A nanobody against an Anaerobacillus Swt1-like HEPN domain protein

The surface this nanobody covered on its target, a Swt1-like HEPN domain-containing protein from Anaerobacillus, was a patch of helices and adjoining loop where aromatic and aliphatic side chains lay among charged ones. No binding was measured, and every structure and effect described here was computed.

Target sequence: MNEKELEYMKSAYGMLYEIEVKLDRMIVANLTKKYGYTWLLQRYETKTALHTRISYFVRYPNTLPHFTEDQIKLLYKLPNIRNKIAHAVLIDESEYKQIEKCYRLVKRQPIRKRERKSLIS

Starting nanobody: QVQLQESGGGLVQAGGSLRLSCAASGSTLSNSIMGWYRQAPGKEREFVAGIASELYTLYADSVKGRFTISRDNAKNTVYLQMNSLKPEDTAVYYCAVAINGEIPDDYIPPSEMEYWGQGTQVTVSS

Here is the predicted structure of the unmutated complex.
């Protein structure tokens, strides 16, 4: 792997790292607020696999910041790409662009879910 | 407020298939969790299958590999495809919805569900 390829792979990993950190922060902040920290400790491990971390956004649709079904499908492409980078396997341009797309998607999301306007009760 | 109506039940031979439908009215279900439960005579209502989206489904161990839950948000409908049916699958099947529900475990207790259908009878003969 030459110097240019190494910088390319480090850049890809950097974006993945930021995605994972932010997804984790979103999960911890919102589930702690709704259910409490003790409840969360019984159910969530910060060392969990990326695939499992993404599933929380499907399992908790009313508590976590919203991703559309298409956006969740895009995020689910990341675990395989992450595994290639972890084994120093060079990723192609399509895979790099998938990381960039997910990075922008996740970066736009707030850490804490905003309360929706309530109906008049 | 939300009303649920099951259909598709009936009598079927062991090894056969049925497809249950649950149509919702009174509200959209696009952000809800949905499930199927069943109750045989003299037994408690038990969890069969649950869905948050097409990307997250779960099943009771007794039906894994044989039953498939799915949803059509445009039709406000949830389905249960039941294959390789056995006599022990005989029960009244209920659909249920929780608009503010979550799926924290590998099971959705009946107490999590807010709205229930009236049930449809499934009878599997040997």
């Amino acid at each position: 792997m030459n110097e240019k390829e190494l910088e390319y792979m480090k850049s890809a990993y950097g974006m993945l790292y930021e995605i994972e950190v932010k997804l984790d922060r979103m999960i911890v902040a919102n589930l702690t607020k709704k259910y409490g920290y003790t409840w969360l400790l019984q159910r969530y491990e910060t060392k969990t696999a990326l695939h499992t971390r993404i599933s929380y956004f499907v399992r908790y649709p009313n508590t976590l910041p919203h991703f559309t079904e298409d956006q969740i499908k895009l995020l689910y492409k990341l675990p395989n790409i992450r595994n290639k980078i972890a084994h120093a396997v060079l990723i192609d341009e399509s895979e790099y662009k998938q990381i960039e797309k997910c990075y922008r998607l996740v970066k736009r999301q707030p850490i804490r879910k905003r309360e929706r306007k309530s109906l008049i009760s | 407020q939300v009303q649920l109506q099951e259909s598709g039940g009936g009598l079927v031979q062991a090894g056969g298939s049925l497809r249950l439908s649950c149509a919702a009215s009174g509200s959209t279900l696009s952000n809800s969790i949905m499930g199927w439960y069943r109750q045989a005579p003299g037994k408690e209502r038990e969890f069969v299958a649950g869905i948050a989206s097409e990307l997250y489904t779960l099943y009771a161990d007794s039906v894994k590999g044989r039953f498939t839950i799915s949803r059509d948000n445009a039709k406000n409908t949830v389905y249960l495809q039941m294959n390789s049916l056995k006599p022990e699958d005989t029960a009244v099947y209920y659909c249920a919805v929780a608009i503010n529900g979550e799926i924290p475990d590998d099971y959705i207790p009946p107490s999590e569900m807010e709205y229930w259908g009236q049930g449809t009878q499934v009878t599997v003969s040997s």

At the start, the binder's CDR2 loop lay against target residues Val58, Ile72, Lys73 and Tyr76. In CDR3, Ile103 paired backbone to backbone with target Arg59, and Asp105 formed a salt bridge with target Arg43. Each variant was made from, and compared with, the best design so far, called the baseline.

The first variant combined Glu54Tyr and Pro104Tyr, and our model estimated that it diminished binding. Binder Glu54 in CDR2 had sat near the like charge of target Glu69, while Pro104 in CDR3 had rested on target Trp39 and Tyr60. The variant could not be placed reliably, so neither mutation could be singled out, and both were dropped.

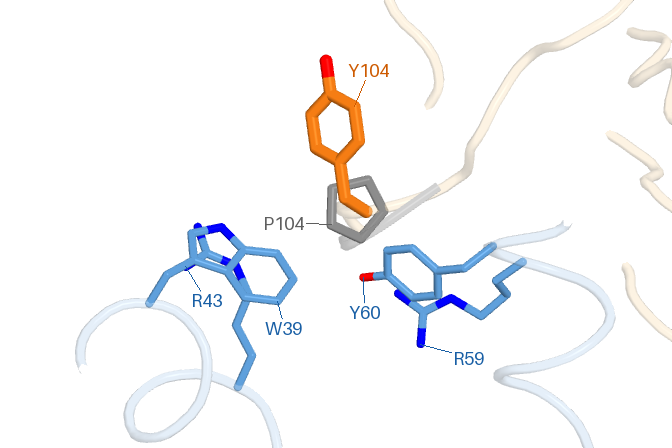
Pro104Tyr, with the old side chain in gray, the new one in orange, and target Trp39, Arg43, Arg59 and Tyr60 in blue. Throughout, dashed lines are the polar contacts of just the one model drawn; only those that persist from model to model count as bonds in the text.

With Ile99Phe in CDR3, the binder was expected to grip about as tightly as the baseline. A backbone hydrogen bond to target Asn62 gave way to a glancing contact, suggesting that this bond mattered little. Isoleucine stayed.

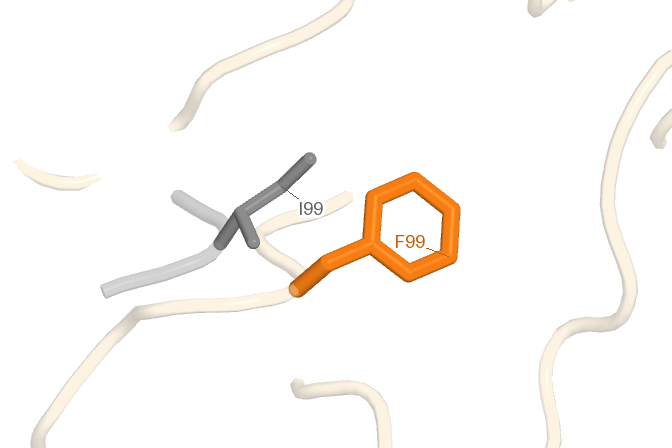
Ile99Phe, with no target residue near enough to be drawn.

Glu54Asn lowered predicted affinity sharply and was discarded. Removing a negative charge beside target Glu69 should have eased repulsion, yet no dependable binding pose emerged, leaving no contacts to explain the loss.

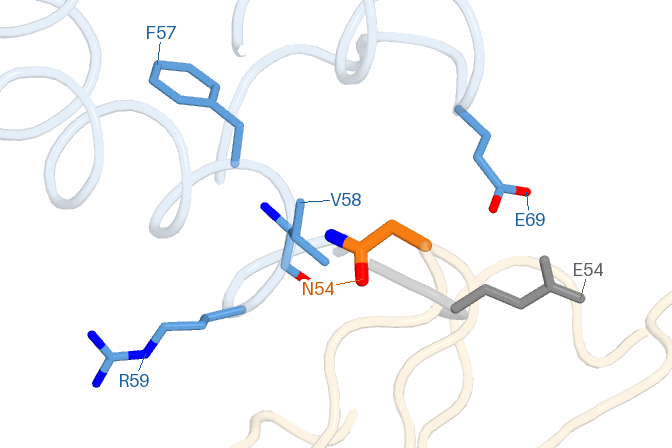
Glu54Asn laid onto the earlier design's pose, with target Phe57, Val58, Arg59 and Glu69.

Our model suggested that Ser53Phe with Pro104Ala enhanced recognition of the target. Ser53 in CDR2 had only grazed target Val58, whereas the phenylalanine settled against Val58, Pro61, Glu69 and Ile72. Binder Ala104 kept the backbone hydrogen bond to target Arg59 and the contact with Tyr60, but lost Trp39. Binder Asn73 and the Glu54 backbone also gained hydrogen bonds to target Glu69. Covering a largely hydrophobic patch with a ring was a plausible source of the gain, though neither mutation was tested alone. The pair became the baseline.

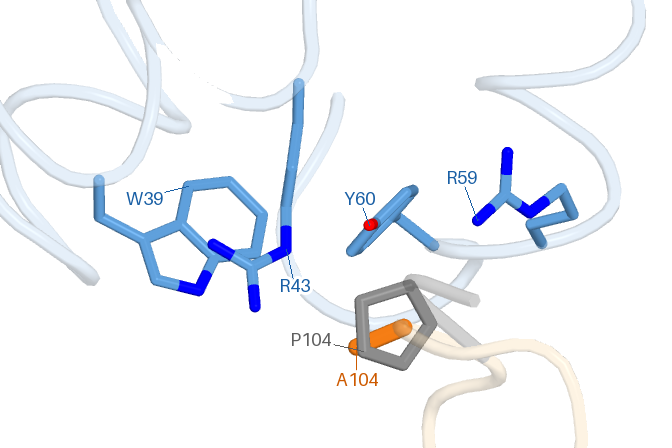
Pro104Ala beside target Trp39, Arg43, Arg59 and Tyr60.

Glu102Asp in CDR3 was estimated to boost binding and was carried forward. The shorter acid gave up a salt bridge with target Lys34 but stayed against Tyr60 and Asn62, still hydrogen bonded to Thr63. Nearby, binder Asn100 gained a hydrogen bond to target Arg116, and Ala104 reached target Tyr35. The loop may have seated itself well enough to outweigh the lost ion pair, which is often worth little on an exposed surface.

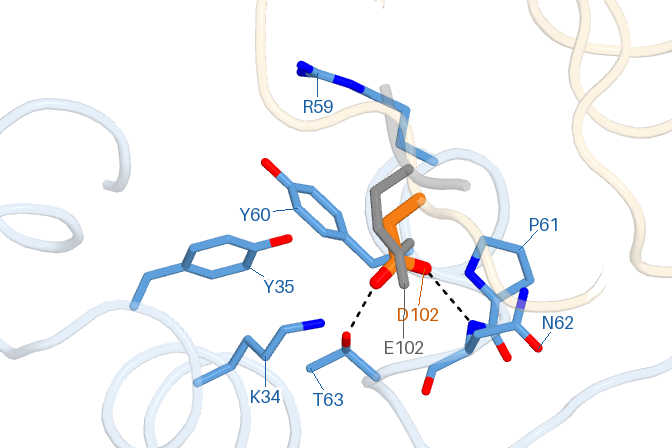
Glu102Asp with target Lys34, Tyr35, Tyr60, Asn62 and Thr63.

Once Glu54Tyr, Gly101Met and Ile103Phe were made together, the binder was predicted to hold the target far more loosely. Glu54 had contacted target Glu69, Gly101 in CDR3 had skimmed target Pro61 and Asn62, and Ile103 had supplied the backbone pairing with target Arg59. The added bulk may have disturbed the loops, but without a trustworthy pose the cause remained open. The baseline stood.

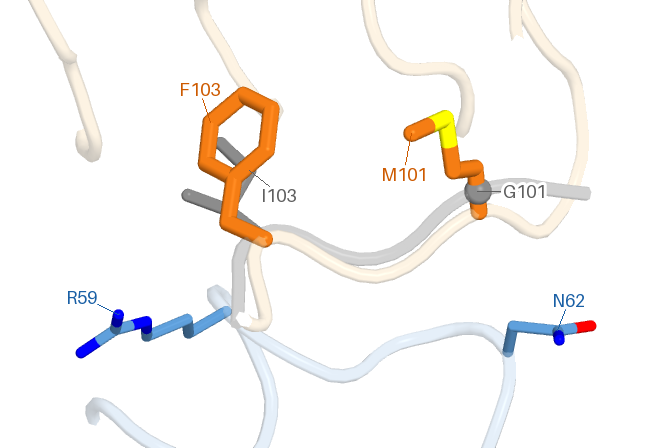
Ile103Phe and Gly101Met near target Arg59 and Asn62.

Glu54Ser raised predicted affinity and joined the baseline. Serine kept the backbone hydrogen bond to target Glu69 and added one from its hydroxyl, turning a repulsive neighbour into a partner. Since asparagine had also removed the charge and fared badly, albeit in an earlier background, serine's small size and bonding geometry probably mattered too.

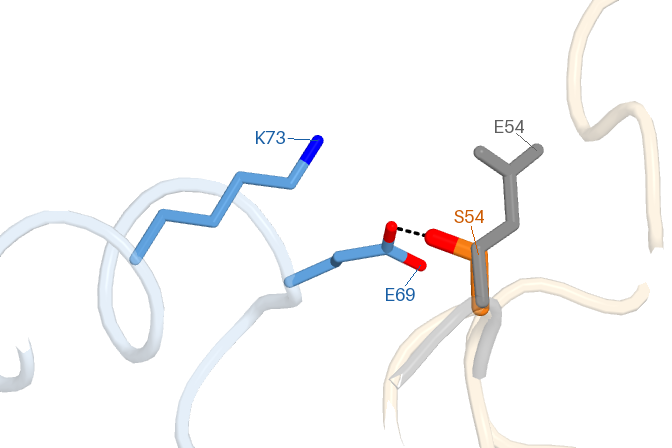
Glu54Ser beside target Glu69 and Lys73.

Ala52Arg, Leu55Phe and Ala104Val together improved modelled recognition. In CDR2, Ala52 had simply leaned on target Val58, whereas arginine hydrogen bonded to the backbone of Phe57 and Val58 and lay against Pro61. Its guanidinium group is a good donor for backbone carbonyls. Binder Phe55 kept leucine's contacts with target Glu69 and Lys73 and exchanged Val58 and Ile72 for the aromatic Tyr76. Binder Val104 kept target Tyr35 and traded Tyr60 for Trp39. The contributions could not be separated, and all three mutations were carried forward.

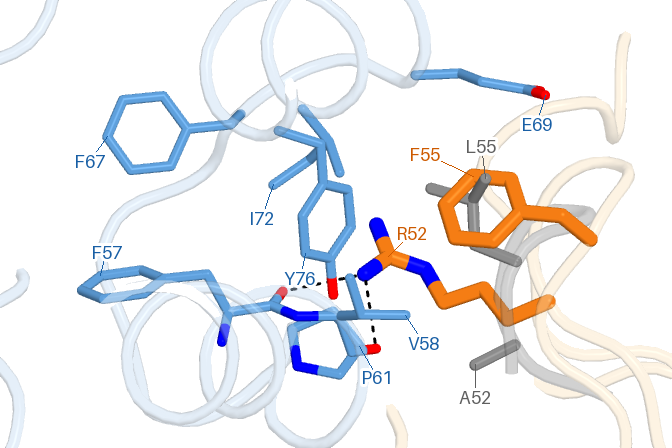
Leu55Phe and Ala52Arg with target Phe57, Val58, Pro61, Glu69, Ile72 and Tyr76.

Our model estimated that Ser30Lys in CDR1 weakened binding. The serine had made no consistent contact, and the lysine merely brushed target Glu69 without forming a salt bridge. These contacts did not account for the loss, and serine was retained.

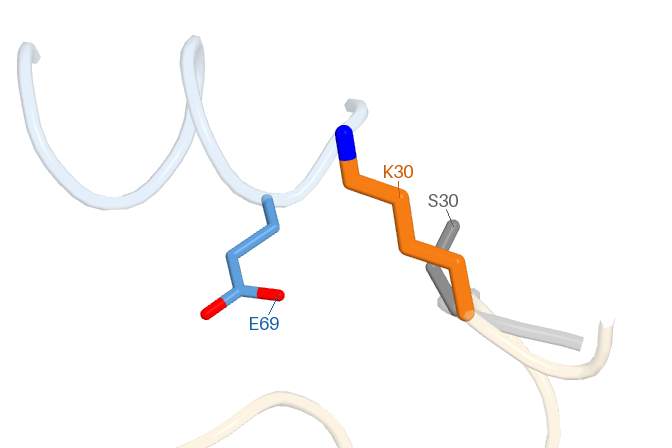
Ser30Lys and target Glu69.

With Phe53Arg, the expected grip was much looser than the baseline's. The ring had spanned target Val58, Thr68, Glu69 and Ile72. Arginine kept only Val58 of these and added a hydrogen bond to the backbone of target Phe67. Its neighbours shifted as well, with binder Arg52 losing its bond to target Phe57, Ser54 its backbone bond to target Glu69, and Asn31 its contact with target His66. The site apparently preferred a broad nonpolar face to a positive charge, even with an acid nearby, and Phe53 stayed.

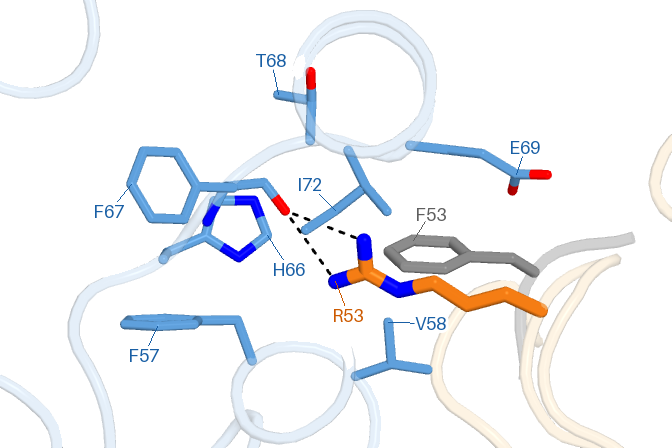
Phe53Arg among target Val58, His66, Phe67, Thr68, Glu69 and Ile72.

Ser30Arg with Val104Pro reduced computed affinity and was set aside. Binder residue 30 made no lasting contact in either form. Restoring proline at 104 brought backbone hydrogen bonds to target Arg59 and Tyr60 and packing against Tyr60, but gave up Tyr35 and Trp39, and binder Asn100 lost its bond to target Arg116. Valine's packing may have been worth more, although Ser30Lys had shown that a positive residue at 30 could hurt by itself.

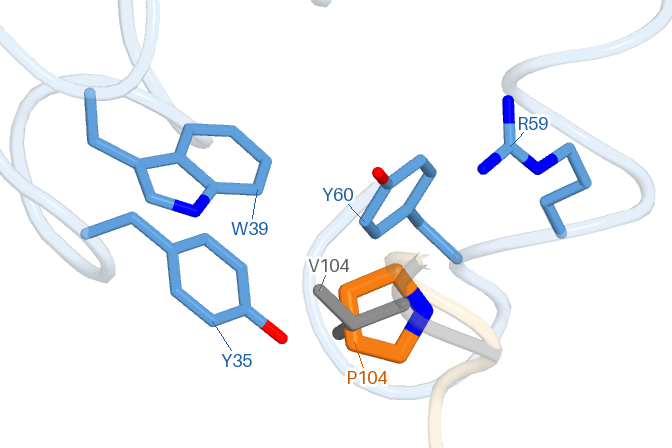
Val104Pro with target Tyr35, Trp39, Arg59 and Tyr60.

Our model suggested that Tyr56Val with Val104Pro greatly hindered recognition. Proline made the same exchange as before, while in CDR2 the valine kept target Val58 but lost the tyrosine's contact with Arg59. The steeper fall hinted that binder Tyr56 mattered, and neither mutation was kept.

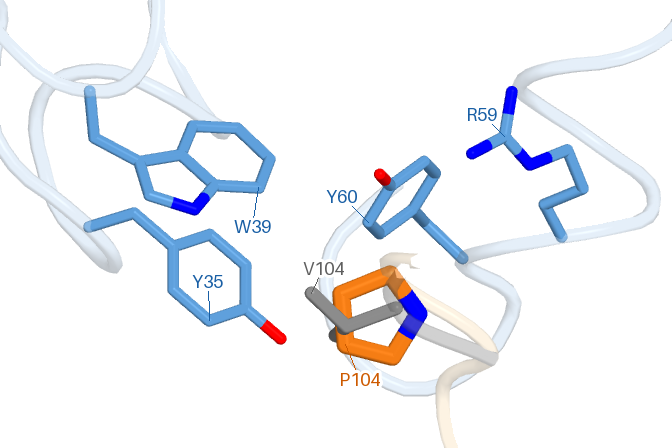
Val104Pro in this variant, again with target Tyr35, Trp39, Arg59 and Tyr60.

Tyr56Ala alone was estimated to diminish binding severely. Where the ring had lain across target Val58 and Arg59, alanine hardly reached Val58, and binder Val104 also lost target Trp39. This isolated the value of the tyrosine, which probably both covered surface and steadied the binder's orientation. The baseline was unchanged.

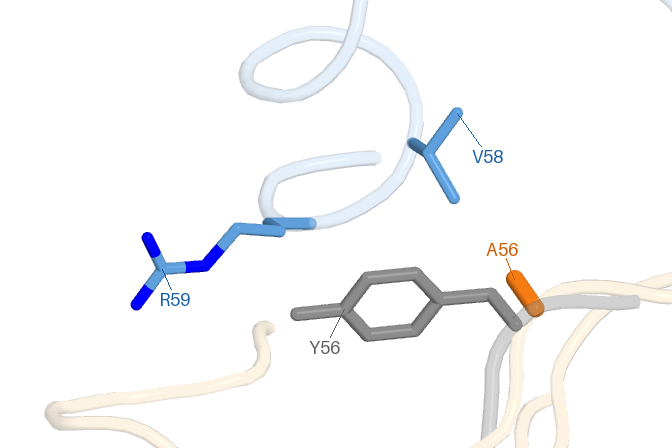
Tyr56Ala beside target Val58 and Arg59.

After Arg52Tyr, Tyr56Val and Ala98Gly, the binder was predicted to grip far less tightly. Tyr52 rested on target Val58 and Pro61 without arginine's hydrogen bonds to the backbone, and Val56 again fell short of target Arg59. Contacts with target Tyr76 and Trp39 also disappeared. Residue 98 in CDR3 had no stable contact either way, though glycine could have loosened the loop. The loss could not be apportioned, and the variant was dropped.

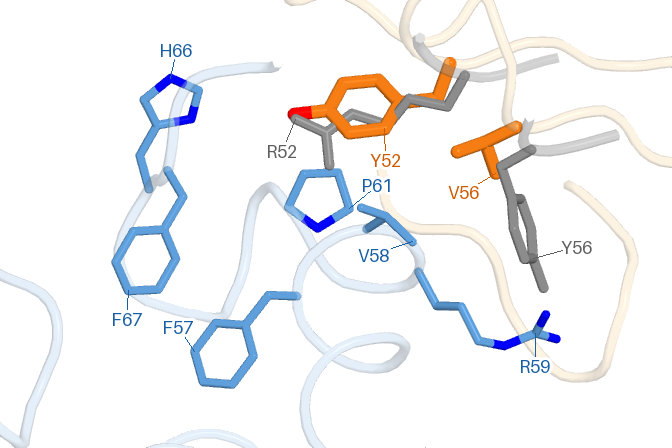
Arg52Tyr and Tyr56Val with target Phe57, Val58, Arg59 and Pro61.

Ser54Lys with Tyr56Leu cut predicted affinity steeply and was not kept. Lysine retained the backbone bond to target Glu69 but did not replace serine's side-chain bond, despite its complementary charge. Leucine still touched target Val58 and Arg59, perhaps less effectively than a flat ring. Binder Asp106 gained a salt bridge with target Arg59, while binder Phe55 lost target Glu69 and Asn100 lost its bond to target Arg116. Either mutation could have been responsible.

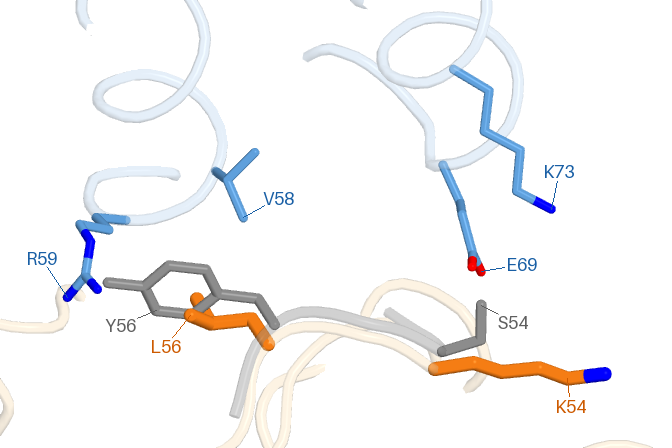
Tyr56Leu and Ser54Lys with target Val58, Arg59, Glu69 and Lys73.

The best design overall therefore carried Ala52Arg, Ser53Phe, Glu54Ser, Leu55Phe, Glu102Asp and Pro104Val. It was predicted to bind far better than the start, with a confidently modelled interface.

Final nanobody: QVQLQESGGGLVQAGGSLRLSCAASGSTLSNSIMGWYRQAPGKEREFVAGIRFSFYTLYADSVKGRFTISRDNAKNTVYLQMNSLKPEDTAVYYCAVAINGDIVDDYIPPSEMEYWGQGTQVTVSS

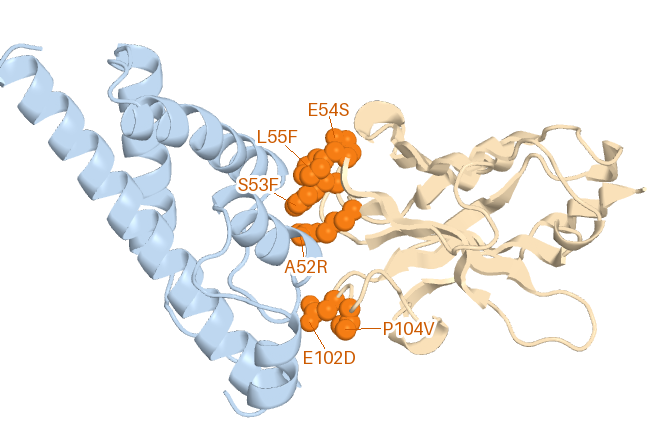
The final complex, with the target in pale blue, the binder in pale orange and the side chains that differ from the start as orange spheres.

Against this target, the predictions favored an aromatic-rich CDR2. The clearest evidence was for phenylalanine at 53 over target Val58 and Ile72, tyrosine at 56 across target Val58 and Arg59, and a small hydrogen bond donor, serine, at 54 beside target Glu69. Arginine at 52 bonding to the target backbone, phenylalanine at 55 against target Tyr76 and valine at 104 against target Tyr35 and Trp39 were favored as a group. CDR3 did better with the shorter acid at 102, near target Thr63, and the best design retained the Ile103 backbone pairing and the Asp105 salt bridge, neither tested in isolation.

The predictions argued against shrinking binder residue 56, against arginine at 53, asparagine at 54 and lysine at 30, and, less certainly, against bulky replacements at 54, 101, 103 and 104 or a return to proline at 104. On the whole, they favored close packing and well-placed hydrogen bonds over simply setting a positive charge near target Glu69.